The target is the ribonuclease VapC from an unclassified member of Candidatus Micrarchaeota, possibly a single domain of it. The site is a largely helical surface where hydrophobic side chains lie among charged ones.

Target sequence: MPTANNAVFVDSAFFIALIREKDENHQRAVELMDSSKGCLLFTSDIVFSEVVTFLQRKDGSRKACAVVGLLLKSDIEILYGGFDDFGEAISLMDNYNFLSFCDALSIVLANRNKTRKILSFDGDFDKIKGIERVY

Starting minibinder: EEEEEEDDEEYIEAAEKFVKKLSKELWDEYKSSDDIADALYEVVEDLTDKQFKLFRKKLKKYLKGKNLEKNPIFLILLRPRSRSSRRRRR

The predicted pose of the binder on its target:
Amino acid sequence: MPTANNAVFVDSAFFIALIREKDENHQRAVELMDSSKGCLLFTSDIVFSEVVTFLQRKDGSRKACAVVGLLLKSDIEILYGGFDDFGEAISLMDNYNFLSFCDALSIVLANRNKTRKILSFDGDFDKIKGIERVY
Amino acid sequence: EEEEEEDDEEYIEAAEKFVKKLSKELWDEYKSSDDIADALYEVVEDLTDKQFKLFRKKLKKYLKGKNLEKNPIFLILLRPRSRSSRRRRR
């Protein structure tokens, strides 16, 4: 059984760093992704949306569709937020005013999946109790 | 057995052609993740899950021991999916 200790949630900034060669964290993202082969990787539907939107604006629709289509073919599991998860995300934003809705919902979904580790280059996650940022 | 081997062989052949296109001569043009993602998606977008598994197996074998296996698109794409589709047996 891969335990919750082997489960890792992947945020938008990590995907963007991994995909975009010019990102300042690109090389580190590649190293972390390569070393994560023994882990169960999860992300959220809203992270997916944010990545698609960002890539479309920066690199065009063709690249965004190609990369996102390949994400859908991968073994990275997408967690989907429901009504109750949205309520929890809003409550979390009320406690941590620096969180975007995407980050808040992602944390809620990671917690629901018993996943405390988050692959992210966003230091704001360090301010949240119960989250272990991997960078 | 019931894989319709003729259709699967066409996709395996396409995968081999794609992998050969990534050969050393063409790699510099595809080294950016942008170009690789586009080219790969065109090959895989219409594959069934079964055909994709065969394609992925061939691609993994080609990439073994090459710097290409560290490319971020391949790091994303080549993770197996088989267990996620079977969530009922635990």

The binder's second helix lies against target Ala66, Val67 and Leu70, with salt bridges to Arg62 and Lys63. Its fourth helix covers target Leu18, Met33 and Leu71. All structures and binding effects here come from computation, with nothing measured. Each candidate is compared with the parent, the best design so far.

What does L47F+F52H do? It underperforms in silico. In the parent, the backbone of binder Leu47 hydrogen-bonds to target Lys73, and binder Phe52 rests against the same lysine. The candidate cannot be placed reliably, so its contacts cannot tell us which substitution matters.

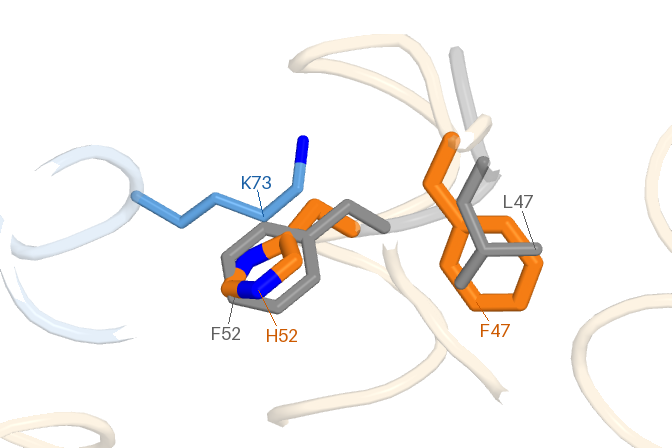
L47F+F52H beside target Lys73, with old side chains gray, new ones orange and target residues blue. In every panel, a dashed line is a polar contact in that particular model; the text counts only contacts that most of the models share.

How does D38V fare? It is superior by the score and becomes the parent. Binder Asp38 forms a salt bridge with target Arg62, whereas valine nestles against Arg62, Lys63 and Ala66. Arginine and lysine have long hydrocarbon stems, and covering them may be worth more than pairing with a charged tip.

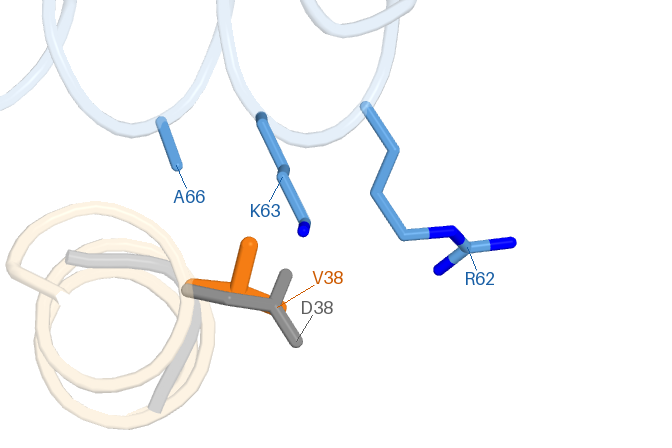
D38V with target Arg62, Lys63 and Ala66.

What about S32T+I36V+R79H+R83S? It comes out about level, and the parent stays. Histidine at binder position 79 loses arginine's salt bridge to target Asp75 but keeps a hydrogen bond to the Cys39 backbone. The pose shifts, and binder Arg56 and Arg81 pair with target Asp75, perhaps compensating. The other substituted positions make little or no contact.

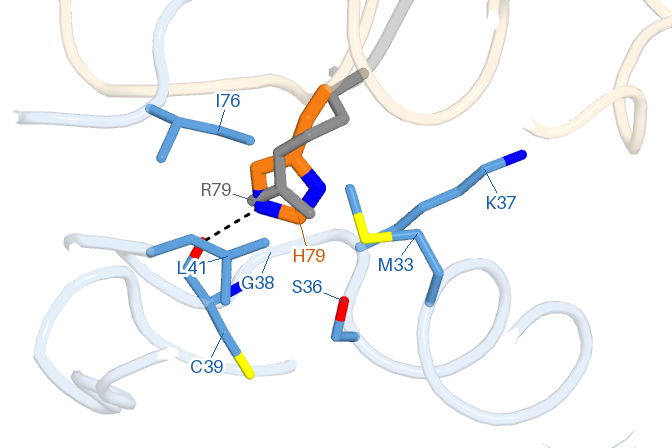
R79H among target Met33, Ser36, Cys39 and Leu41.

What follows from Y41K+L75I+L77Q+R79V? The candidate is far inferior by the score. In the parent, binder Tyr41 and Leu77 cover target Leu70, binder Leu75 meets target Met33, and binder Arg79 bonds to the target backbone. No dependable pose remains. Polar replacements around a leucine are a plausible cost, but no substitution is isolated.

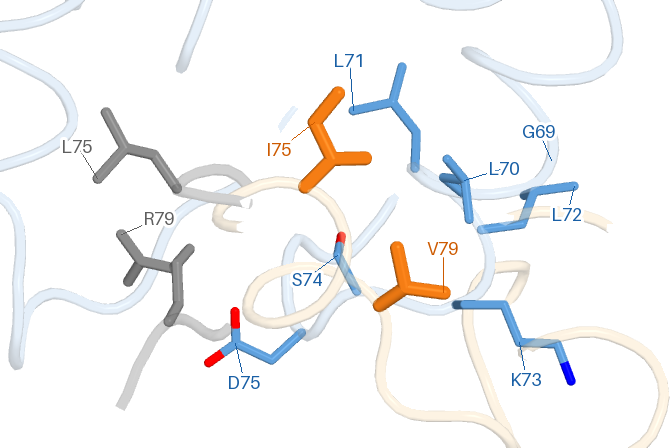
R79V+L75I laid onto the parent's pose, near target Leu70, Lys73 and Asp75.

Where does V38A+R81K+S82N+R83E land? It underperforms the parent in silico. Binder Ala38 only grazes target Arg62 and Ala66, and binder Ala37 loses target Val67. In the binder's tail, Lys81 meets target Asp75 and binder Asn82 reaches target Gly38 and Leu40, while position 83 stays free. Those gains apparently cannot offset thinner helix packing.

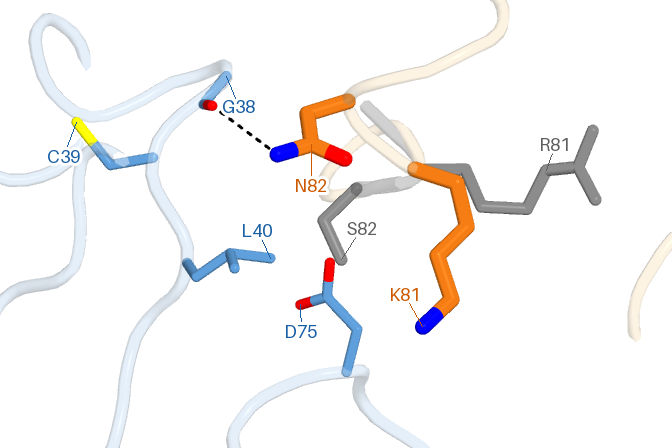
S82N+R81K with target Gly38, Leu40 and Asp75.

And R83A alone? By the score, little changes. Neither arginine nor alanine at this binder tail position holds a lasting contact, which fits the result, although binder Arg79 loses some packing against target Asp75.

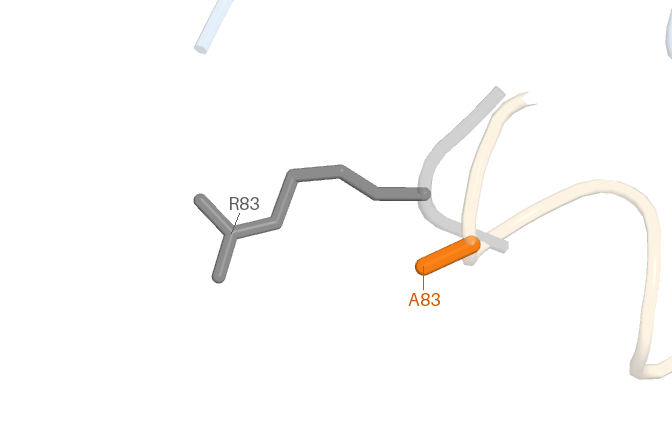
R83A with the old binder laid onto the new pose, and no target residue near enough to draw.

What does R79H do by itself? It roughly ties with the parent and is not kept. Binder His79 retains target Leu41 and the Cys39 backbone bond, adds Met33, and gives up Asp75. Binder Arg56 again pairs with that aspartate, suggesting that the salt bridge can come from elsewhere.

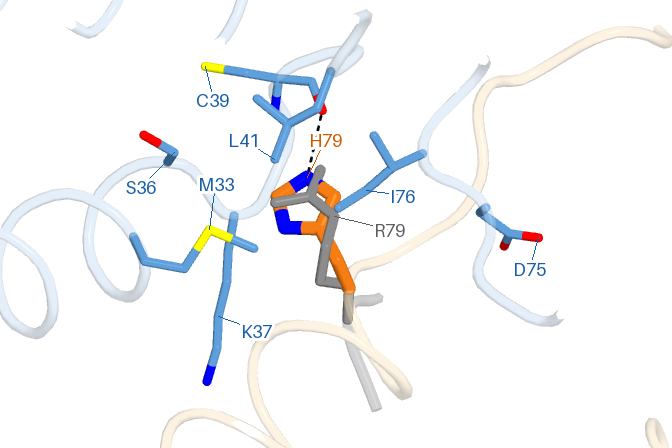
R79H with target Met33, Cys39, Leu41 and Asp75.

How does D34T+E45K compare? It outperforms the parent by a wide margin in silico, and both substitutions carry forward. Binder Asp34 sits near target Asp59, and threonine removes that like-charge pairing while still touching Lys63. Binder Ser33 also gains hydrogen bonds to target Glu21. Binder position 45 only brushes target Lys73 either way, so relief of repulsion is the likelier explanation, though it is not tested alone.

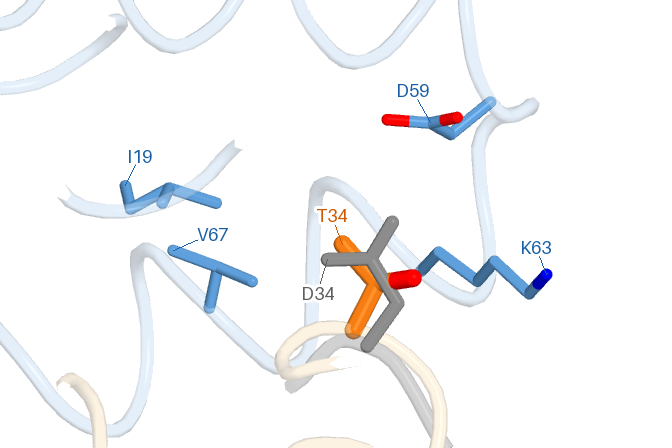
D34T with target Ile19, Asp59, Lys63 and Val67.

What happens with I73K+L75D? It underperforms heavily in silico. In the parent, binder Leu75 lies against target Met33 and Asp34, and binder Ile73 skims target Leu70. The candidate has no trustworthy pose, but an aspartate would presumably suit neither the greasy methionine nor its acidic neighbour.

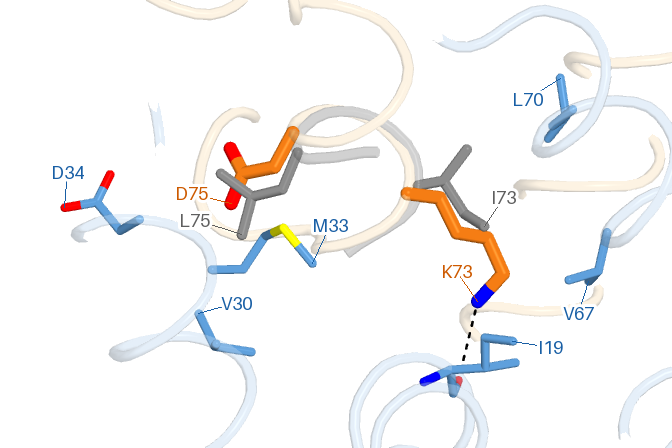
I73K+L75D near target Met33, Asp34 and Leu70.

What comes of S33N+I76L+L77V+R81Q? Superior by the score, it becomes the parent. Binder Asn33 keeps the bonds to target Glu21 and adds one to the Ile19 backbone, plausibly through its longer amide side chain. Binder Leu76 keeps target Leu71 while trading Leu18 and Met33 for Ser74, binder Val77 keeps target Leu70, and binder Gln81 loosens from target Asp75. The credit belongs to the set.

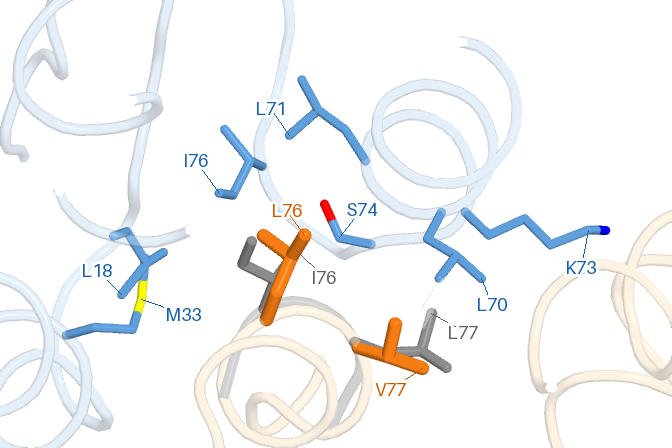
I76L+L77V with target Leu18, Leu70, Leu71 and Ser74.

What should we expect of E42D+P80V? It scores much like the parent, which stays. Binder Asp42 forms a salt bridge to target Arg62 that the parent's glutamate lacks, and the backbones of binder Val80 and Gln81 bond to target Asp75. New polar contacts may only just repay the cost of shedding water.

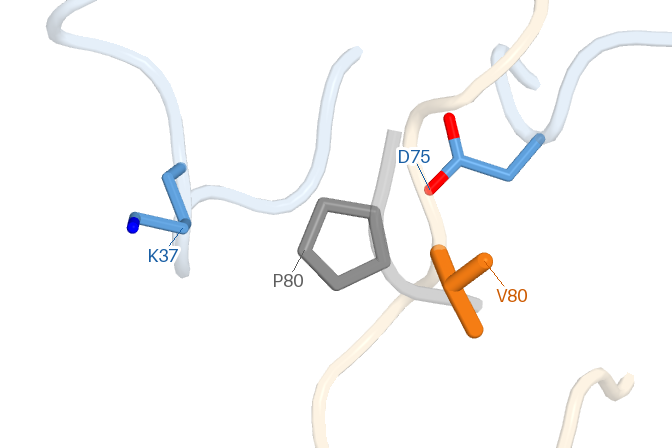
P80V with target Lys37 and Asp75.

How does P80V behave alone? Again the result is about even. Binder Pro80 leans on target Lys37, while valine merely brushes Asp75. Binder Gln81 gains target Leu40 and a backbone bond to Asp75, so one loop contact seems to replace another.

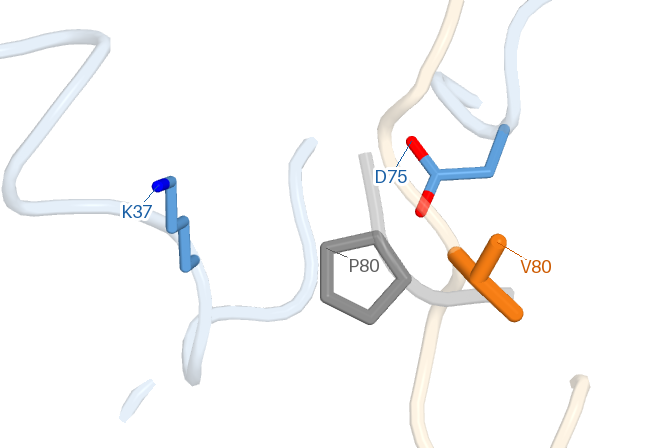
P80V on its own, beside target Lys37 and Asp75.

What is the effect of N33D+Y41D? It is inferior by the score. Binder Asp33 loses the bond to target Ile19 and brings a negative charge close to Glu21. Binder Asp41 pairs with target Arg62 but abandons tyrosine's cover of Gly69 and Leu70. Either repulsion or lost packing could be responsible.

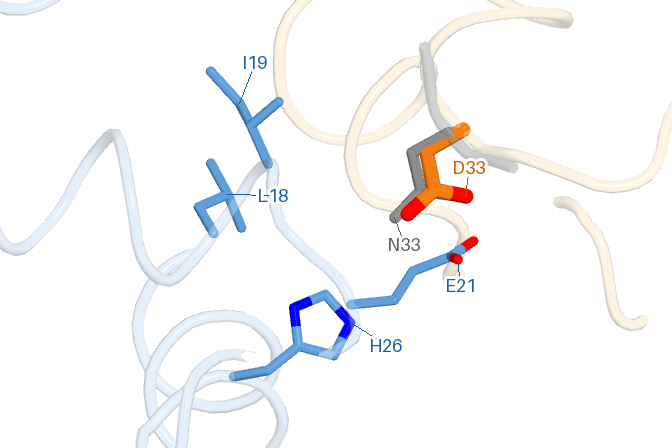
N33D with target Leu18, Ile19, Glu21 and His26.

What of D35E? It makes no appreciable difference in silico. Binder Asp35 has a salt bridge to target Lys63, which the longer glutamate scarcely touches, so that bridge probably contributes little.

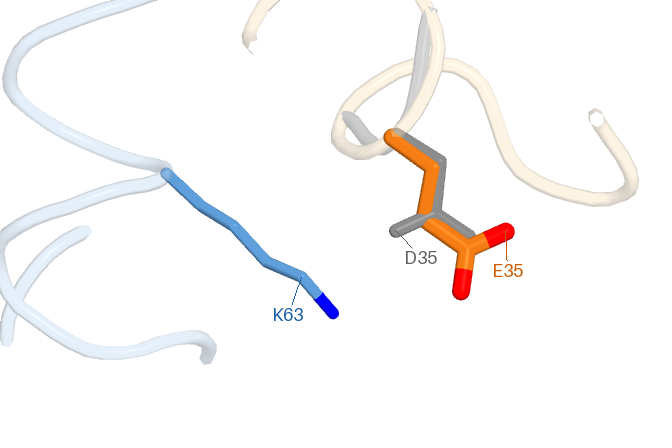
D35E beside target Lys63.

How does N33S+L47I+L75Y+R79E turn out? This candidate underperforms in silico. Binder Ser33 drops the bond to target Ile19, and binder Glu79 exchanges arginine's hold on target Ser36, Cys39 and Asp75 for a salt bridge to Lys37. The pose shifts, parting binder Lys70 from target Asp34. Binder Tyr75 touches more surface and binder Ile47 keeps its backbone bond, but the losses seem to dominate.

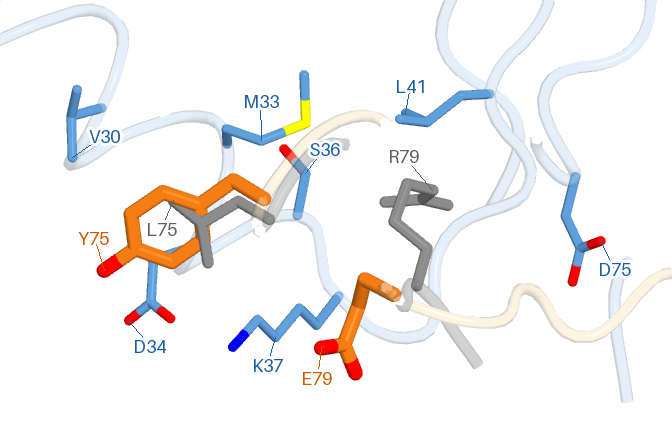
R79E+L75Y with target Met33, Asp34, Lys37 and Asp75.

And N33T+T34M+Y41E+V77F? By the score it is inferior. Binder Met34 spreads over target Ile19, Leu55 and Val67, and binder Phe77 still meets target Leu70. However, binder Thr33 loses the hydrogen bond to target Ile19, binder Glu41 loses target Gly69, and binder Val44 loses its backbone bond to target Lys73. Broader contact in one place need not make up for losses in others.

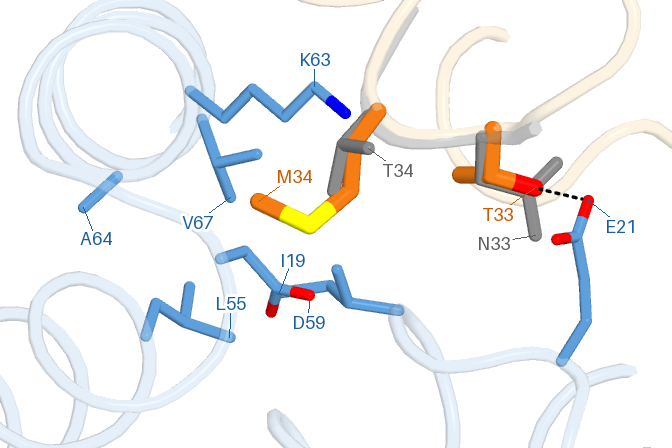
T34M+N33T with target Ile19, Glu21, Leu55 and Val67.

What does F52W+P72F+L75N+S82N bring? In silico, it underperforms. Binder Trp52 adds a bond to the target Lys73 backbone, binder Phe72 swaps target Val30 for Ile19, and binder Asn82 hardly engages. Binder Asn75 nearly lets go of target Met33 and Asp34. Losing leucine's fit there is a reasonable suspect, though unproven.

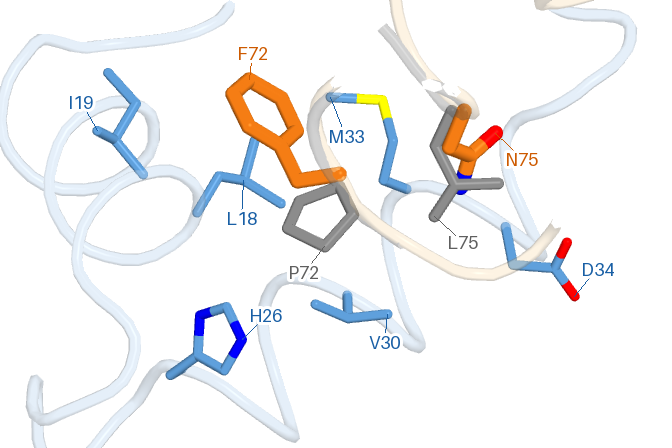
P72F+L75N with target Leu18, Ile19, Val30, Met33 and Asp34.

Where does V38A+F52L stand? It is inferior to the parent by the score. Binder Ala38 again makes only glancing contact with target Arg62 and Ala66. Binder Leu52 still meets target Lys73, but binder Val44 loses its backbone bond there. Both candidates carrying V38A fall behind, which suggests that valine's bulk matters.

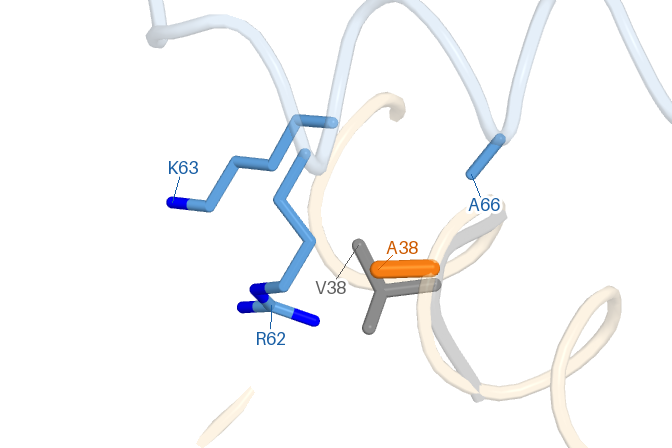
V38A with target Arg62, Lys63 and Ala66.

How does K31Q+A37S+V44I+I73M perform? It underperforms in silico. Binder Ser37, Ile44 and Met73 all gain packing against target Leu70, while binder Gln31 stays peripheral. Binder Ile44 lacks valine's backbone bond to target Lys73, and serine puts a hydroxyl into a hydrophobic patch. Either might cost something, but the contacts do not settle it.

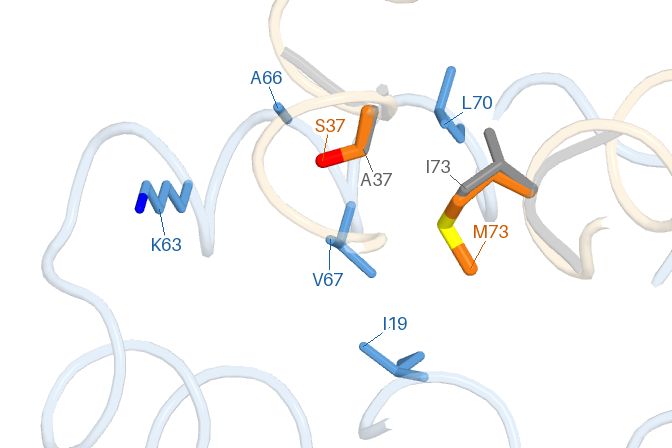
A37S+I73M with target Ile19, Ala66, Val67 and Leu70.

The best design overall carries D38V, D34T+E45K and S33N+I76L+L77V+R81Q. It is far superior to the start by the score, and its interface is predicted with confidence.

Final sequence: EEEEEEDDEEYIEAAEKFVKKLSKELWDEYKSNTDIAVALYEVVKDLTDKQFKLFRKKLKKYLKGKNLEKNPIFLLVLRPQSRSSRRRRR

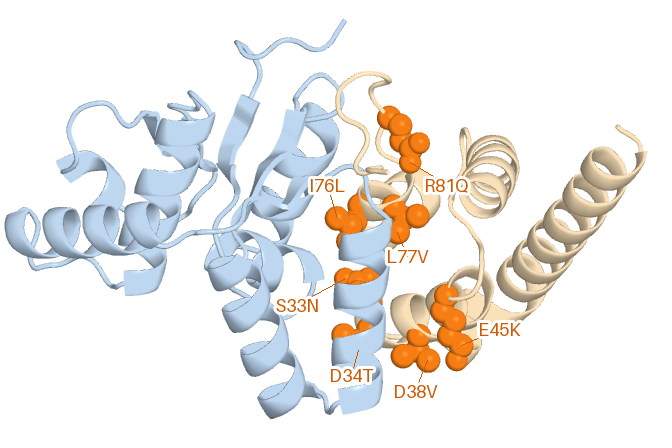
The final complex, with the target pale blue, the binder pale orange and side chains that differ from the start as orange spheres.

What, then, does this target want? On the binder's second helix, the predictions favor a neutral hydrogen-bonding asparagine at 33 facing target Ile19 and Glu21, an uncharged threonine at 34 near target Asp59, and valine at 38 against target Arg62, Lys63 and Ala66. Binder Ala37, Leu40 and Tyr41 cover the patch around target Ala66 and Leu70, while binder Phe52 and the backbone at 44 and 47 hold target Lys73.

On the fourth helix, they favor aliphatic side chains at binder positions 75 to 77, against target Met33, Leu71 and Leu70. Just beyond, either arginine or histidine at binder position 79 can bond to the target Cys39 backbone.

The predictions disfavor acids beside the target's acids, charged or polar replacements at binder positions 41 and 75, and shrinking position 38, though most of this evidence comes from combined substitutions. Adjusting peripheral salt bridges or binder tail positions 80 and 83 does little for predicted binding.